Designing a nanobody against the endoribonuclease YbeY

This site on YbeY from Erysipelotrichaceae posed a mixed chemical problem. Its strands and helices presented hydrophobic side chains among aspartates, so a binder had to cover greasy surface without stranding charges away from water. All structures and binding outcomes here came from computation, not experiment.

Target sequence: MALIINNDVNFDYDFKELFNEVIKITMLKLKLEQDYDLSVSFIDDKQIRVINRDYRHIDKSTDVISFAMLDSQDFVVQDNSDLDLGDIFISVETANKQAKALNQSVNREILFLFIHGLLHLLGYDHQKEEAEKVMIQLQEEILNEVIKKDYFEI

Starting nanobody: QVQLVESGGGSVQPGESLRLSCQASGRDFSKYIMAWYRQAPGKQRELVARIHRKGIPVYGDSAWGRFTISRDNTRNTVYLQMTSLNVEDTAVYYCNGKVLPGGGRSGVAEYWGRGTQVTVSS

Predicted structure:
Amino acid sequence: MALIINNDVNFDYDFKELFNEVIKITMLKLKLEQDYDLSVSFIDDKQIRVINRDYRHIDKSTDVISFAMLDSQDFVVQDNSDLDLGDIFISVETANKQAKALNQSVNREILFLFIHGLLHLLGYDHQKEEAEKVMIQLQEEILNEVIKKDYFEI
Amino acid sequence: QVQLVESGGGSVQPGESLRLSCQASGRDFSKYIMAWYRQAPGKQRELVARIHRKGIPVYGDSAWGRFTISRDNTRNTVYLQMTSLNVEDTAVYYCNGKVLPGGGRSGVAEYWGRGTQVTVSS
């Protein structure tokens, strides 16, 4: 498992170990045996709005966007034993706003958004009510397992 | 082994444009997250622009609205089109590439070019 983190909106908390633990817990819950690679980028509202507009055709800001790599690269698949899941973009500005509204730390909100984006890369969605319930429950289970590990200070 | 070679730097007057190029050697360029960084005298290196594997760009504050990053995977090249240049854009511009190694190996490989000077003065 390899994780690229791009911190374009600098902040003090290092999410590398936290996100690696989330990935580990998620793989165990889903019984996934393959090694997976992904990237995460922390950006602001204006940048995520442009990405949403230009690549998803929705001209508004949002909290997290995920882009799966396999859909765009499947014509030449090399068996490298690592499956590149793709890229996650998180708006730190929106995470801050949502954390304040929920009376939660921004780091806990970023954790939630990362779990949400990760499950999208793994093929979960919430287009249908049944799929939405499964995804929400899984998100809550993963979040709760990570939060109770006091050494992350979430 | 990847080598990154920048070109297109030079001296210009305020308001003018420049196009930087970065040629990447090696295989699997389409798997790289490519970026331009810059460092002005006495300042820390800062992100100018990054382009992800699906061509999705991210811009630093200094580049917003004025610069455009693009990539050509058939030529293993990333570009930075700079417009409306001002004196504060004077810096050494560095090409950067990050890639996941593949083949069950862990870690992120990161590569830097030697840089190209951009000077904006009247």

Numbering is sequential along each chain, not by an antibody scheme, and all mutations were in the nanobody.

Step 1 was G55L in CDR2, where the glycine backbone hydrogen-bonded to target Y55. The model rated binding about as likely as before, so glycine stayed. Leucine kept that bond, which needs no side chain, and binder P101 picked up target A2.

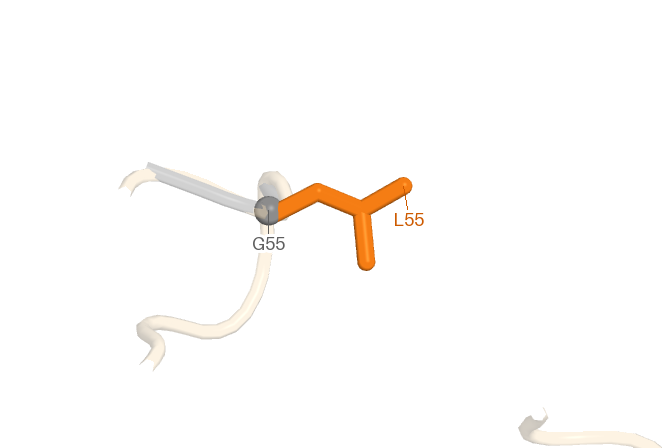
G55L, with no target residue near enough to draw; close-ups show old side chains in gray, new ones in orange and target residues in blue. The close-ups each come from a single predicted structure, whose polar contacts are dashed; the text goes by what most predictions agree on, which may be fewer bonds.

Step 2, H52R, replaced a CDR2 histidine resting against target F89. Binding became far less likely by the model, which could not place the nanobody reliably. A long, charged side chain may have suited this aromatic neighbor poorly.

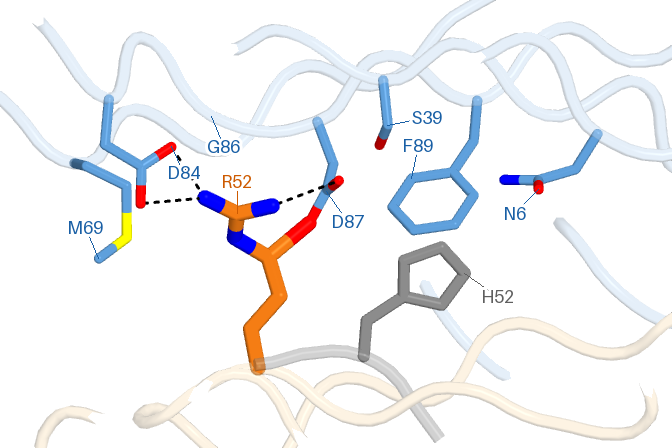
H52R with target S39, D87 and F89.

Step 3 combined R53S, I56F, G103Y and V108Y. R53 had paired with target D84 and D87 and touched M69, while I56 nestled among target I51, Y55, F67 and F89. V108 met target I4, and G103 had no stable partner. Predicted binding was much less likely. With no dependable pose, no single mutation could be blamed, though losing the salt bridges was a plausible cost.

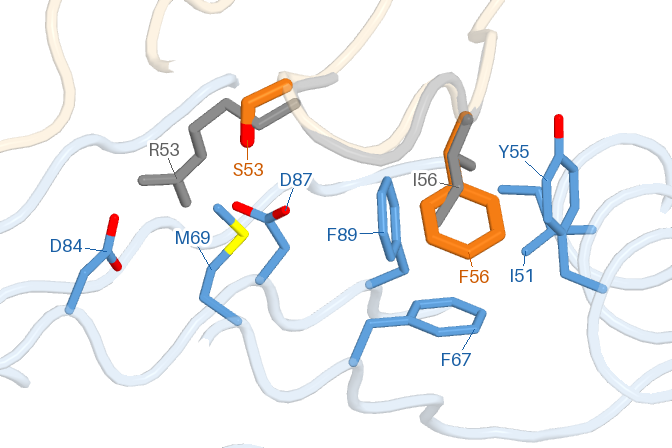
I56F and R53S laid onto the earlier pose, with target Y55, F67, D84 and D87.

Step 4 tried H52F, again at the histidine beside target F89. The model found this more likely to bind, and it became the working design. Phenylalanine touched target S41 and D87 as well as F89, suggesting that a larger, nonpolar ring covered these strands better. Binder L47 also reached target D8, while binder R50 lost its hydrogen bond to target S41.

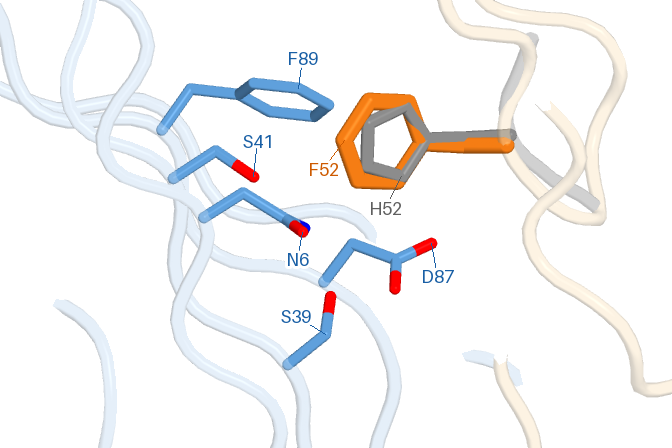
H52F with target S41, D87 and F89.

Step 5, L100F, changed a CDR3 leucine lying across target A2, I4, D37 and L38. The computed likelihood of binding rose, and F100 was carried forward. Its partners were unchanged, so the broad ring perhaps just filled the same patch more fully.

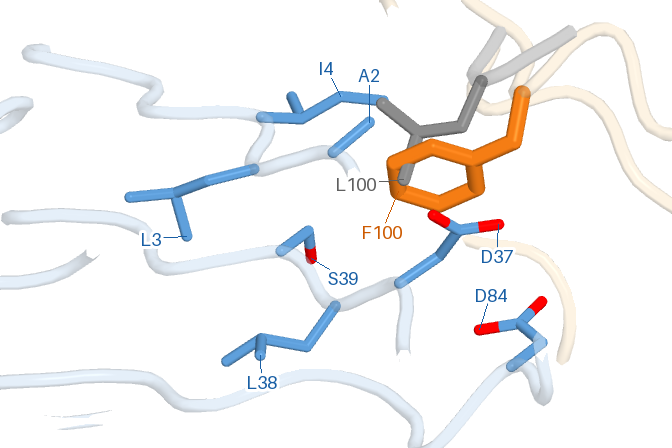
L100F with target A2, I4, D37 and L38.

Step 6 was G107L, at a CDR3 glycine that grazed target M1 and A2. The variant was far less likely to bind, by the model. Leucine found no lasting contact, binder L47 left target D8, and binder R50 lost a hydrogen bond to target N6. The cost may therefore have been indirect.

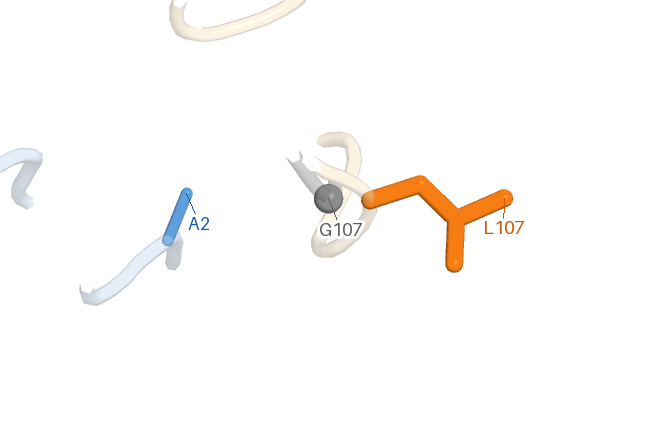
G107L with target A2.

Step 7, V58N, altered a CDR2 valine tucked against target I43, Q47 and F89. The model judged binding less likely. Asparagine kept only Q47, presumably because a polar amide was a poor match for the two hydrophobic partners.

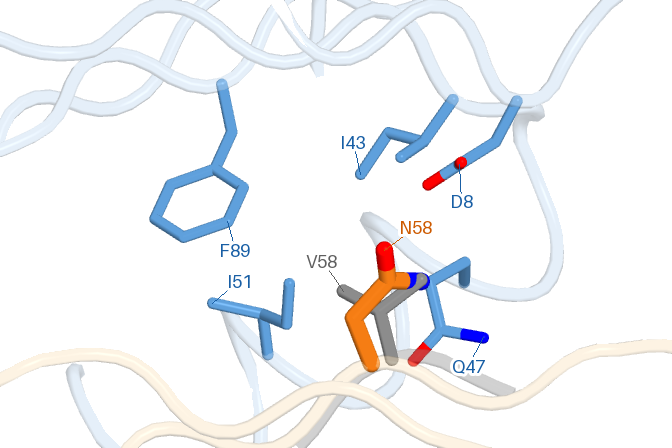
V58N with target I43, Q47 and F89.

Step 8 joined K54V, P57Y, K98Y and V108M. K54 had bonded to the target's A68 backbone and touched M69, and P57 lay on target Y55. K98 and V108 both met target I4, with K98 also bonding to target N6. The predicted chance of binding fell steeply. No trustworthy pose emerged to show why.

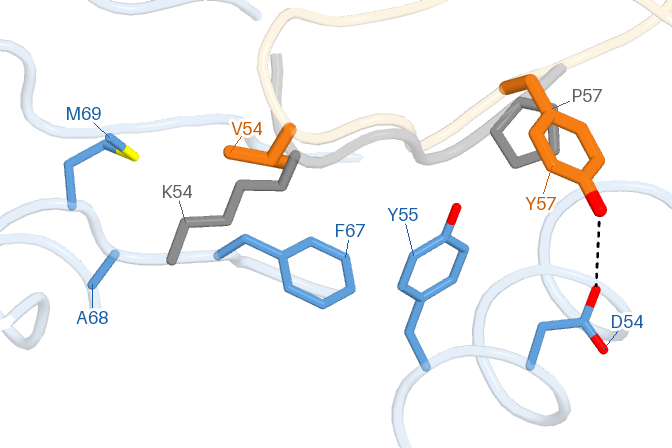
P57Y and K54V with target Y55, A68 and M69.

Step 9 made I33W, R53Y, K54Q and P57F. I33 in CDR1 had touched target I4, while R53 held target D84, D87 and the G86 backbone. K54 met target A68 and M69, and P57 met target Y55. This set was modelled as less likely to bind. The nanobody sat differently, with W33 on target Y55, F67, D87 and F89, and Y53 on target V50, D54 and Y55. The F57 backbone bonded to target N6, and Q54 had no steady partner. The new aromatic contacts apparently did not repay the loss of the old arrangement.

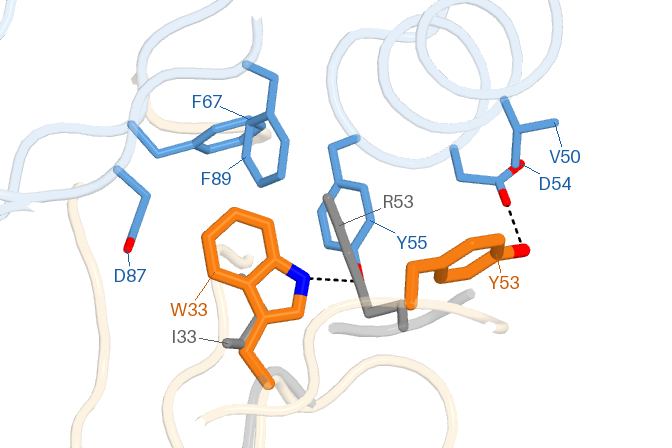
R53Y and I33W, with the old binder laid onto the new pose, near target V50, Y55 and F89.

Step 10 combined R53Y, K54N, K98R and F100Y. On the target, the old residues had engaged D84, G86 and D87; A68 and M69; I4 and N6; and the patch around A2 and L38, respectively. Binding came out far less likely in the model. The pose shifted, putting Y53 on target D54 and Y55, N54 on target V50, R98 on target M69, and Y100 on target F67 and A68. Losing the arginine's salt bridges may have contributed, but this was not isolated.

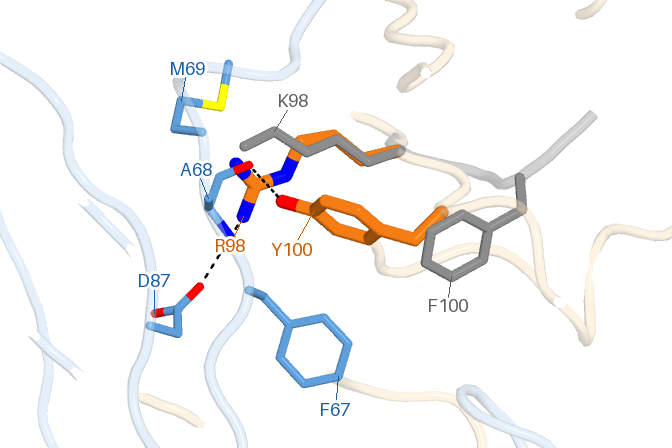
F100Y and K98R, with the old binder laid onto the new pose, near target F67, A68 and M69.

Step 11 was F100Y alone, adding a hydroxyl to the ring on target A2, I4, D37 and L38. By the model, it was much less likely to bind. Tyrosine kept those partners and added hydrogen bonds to the target backbone at L38 and S39, so the contacts did not explain the drop. Stripping water from the hydroxyl possibly cost more than the bonds returned.

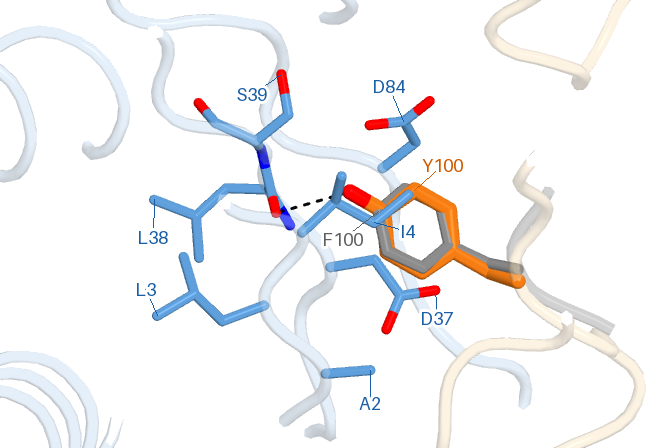
F100Y with target A2, I4, L38 and S39.

Step 12, R53K, exchanged the arginine that bridged target D84 and D87 and bonded to the G86 backbone. The modelled likelihood of binding dropped sharply. Lysine held only D84, suggesting that arginine's forked head reached partners that a single amine could not. Binder L47, R50 and D61 also lost interactions with target D8, N6 and K46, respectively, although the binder's G103 backbone gained a bond to target D82.

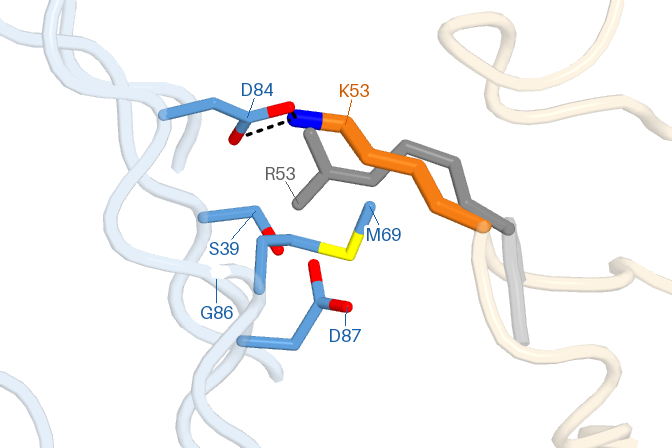
R53K with target D84, G86 and D87.

Step 13 brought K31R, K98Q, G107H and A109L. K98 had touched target I4 and bonded to N6, G107 skimmed target M1 and A2, and the other two had no regular partners. The model considered this more likely to bind, and all four entered the working design. Q98 kept lysine's contacts without its charge, while R31, H107 and L109 made no steady ones. Binder F52 and R53 regained contact with target S41 and M69, respectively. The interface may have settled better, but no one mutation could be credited.

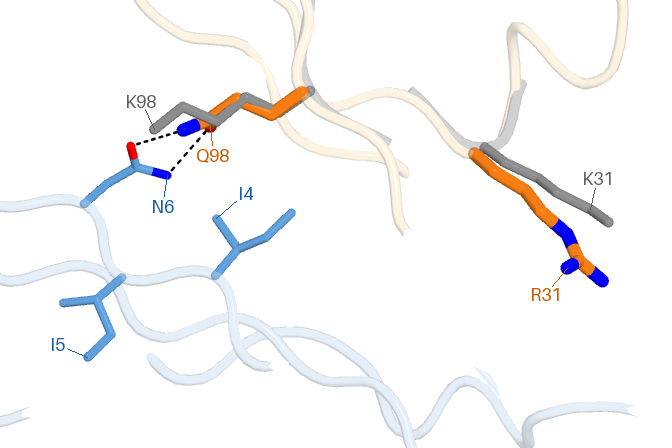
K98Q and K31R with target I4, I5 and N6.

Step 14, R50Y, replaced a CDR2 arginine that bonded to target N6 and formed a salt bridge with D8. Predicted binding became far less likely. Tyrosine kept the N6 contacts but could not pair charges with D8, the probable cause. Binder I33, L47 and F52 also came away from target I4, D8 and S41, respectively.

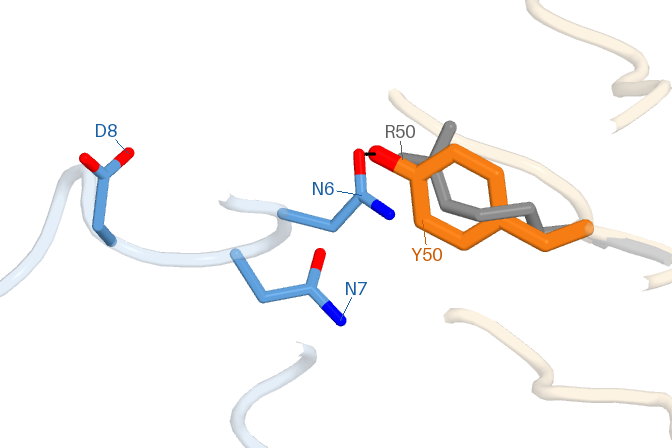
R50Y with target N6, N7 and D8.

Step 15 made R53H, Q98T, P101I and G102Y. R53 had engaged target M69, D84, G86 and D87, and Q98 met target I4 and N6. P101 and G102 only brushed target A2 and D82. The model put binding as much less likely and gave no reliable placement. Histidine, short and mostly neutral, probably could not stand in for arginine, though the other mutations may have mattered too.

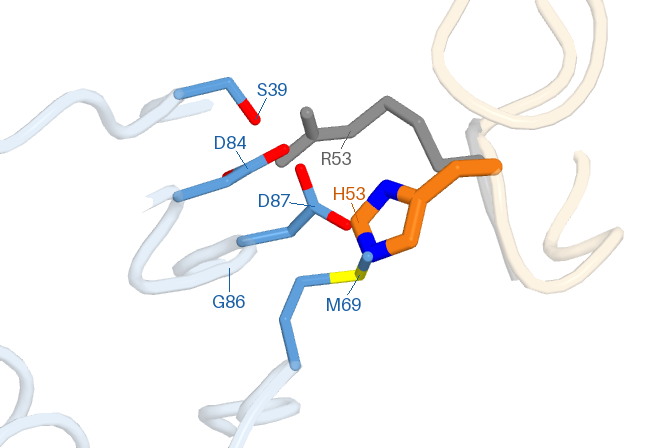
R53H with target M69, D84 and D87.

Step 16 was Y59N in CDR2, where the backbone bonded to target Q47. The computed chance of binding was essentially unchanged, so tyrosine stayed. Asparagine preserved the backbone bond. Binder D61 lost both a salt bridge to target K46 and a repulsive approach to target D44, which may have cancelled out.

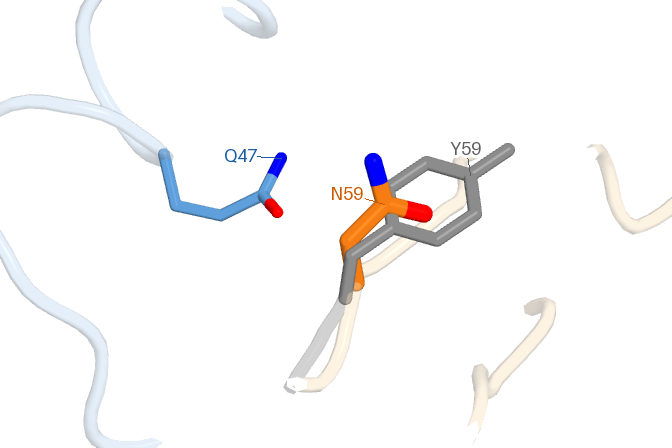
Y59N with target Q47.

The best design was that of step 13, carrying K31R, H52F, K98Q, L100F, G107H and A109L. By the model it was far more likely to bind than the start, with a confidently predicted interface.

Final nanobody: QVQLVESGGGSVQPGESLRLSCQASGRDFSRYIMAWYRQAPGKQRELVARIFRKGIPVYGDSAWGRFTISRDNTRNTVYLQMTSLNVEDTAVYYCNGQVFPGGGRSHVLEYWGRGTQVTVSS

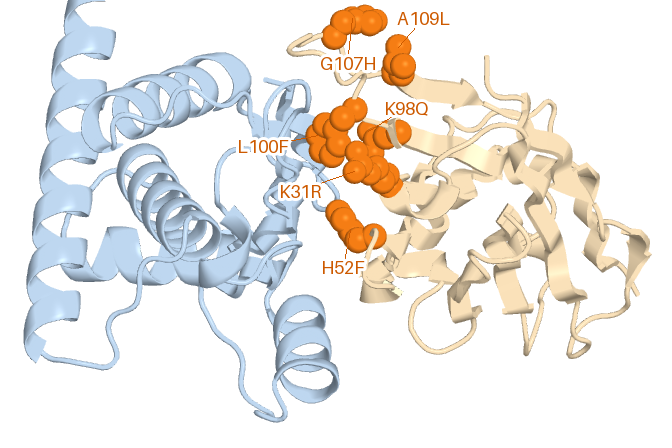
The final complex, with the target pale blue, the binder pale orange and side chains that differ from the start as orange spheres.

Overall, the predictions favored a binder with arginines facing the aspartates and nonpolar side chains on the exposed strands. That meant R50 against target D8, R53 across target D84 and D87, F52 on target F89, F100 over target A2, I4 and L38, and a hydrophobic V58 beside target I43. Binder I56 and W64 covered the helical part of the site and Q98 bonded to target N6, although none was tested alone. Binder positions 55 and 59 worked through their backbones and tolerated the substitutions tried. The model disfavored lysine at 53, tyrosine at 50 or 100, arginine at 52, asparagine at 58 and leucine at 107, along with every combination that removed R53 or K54.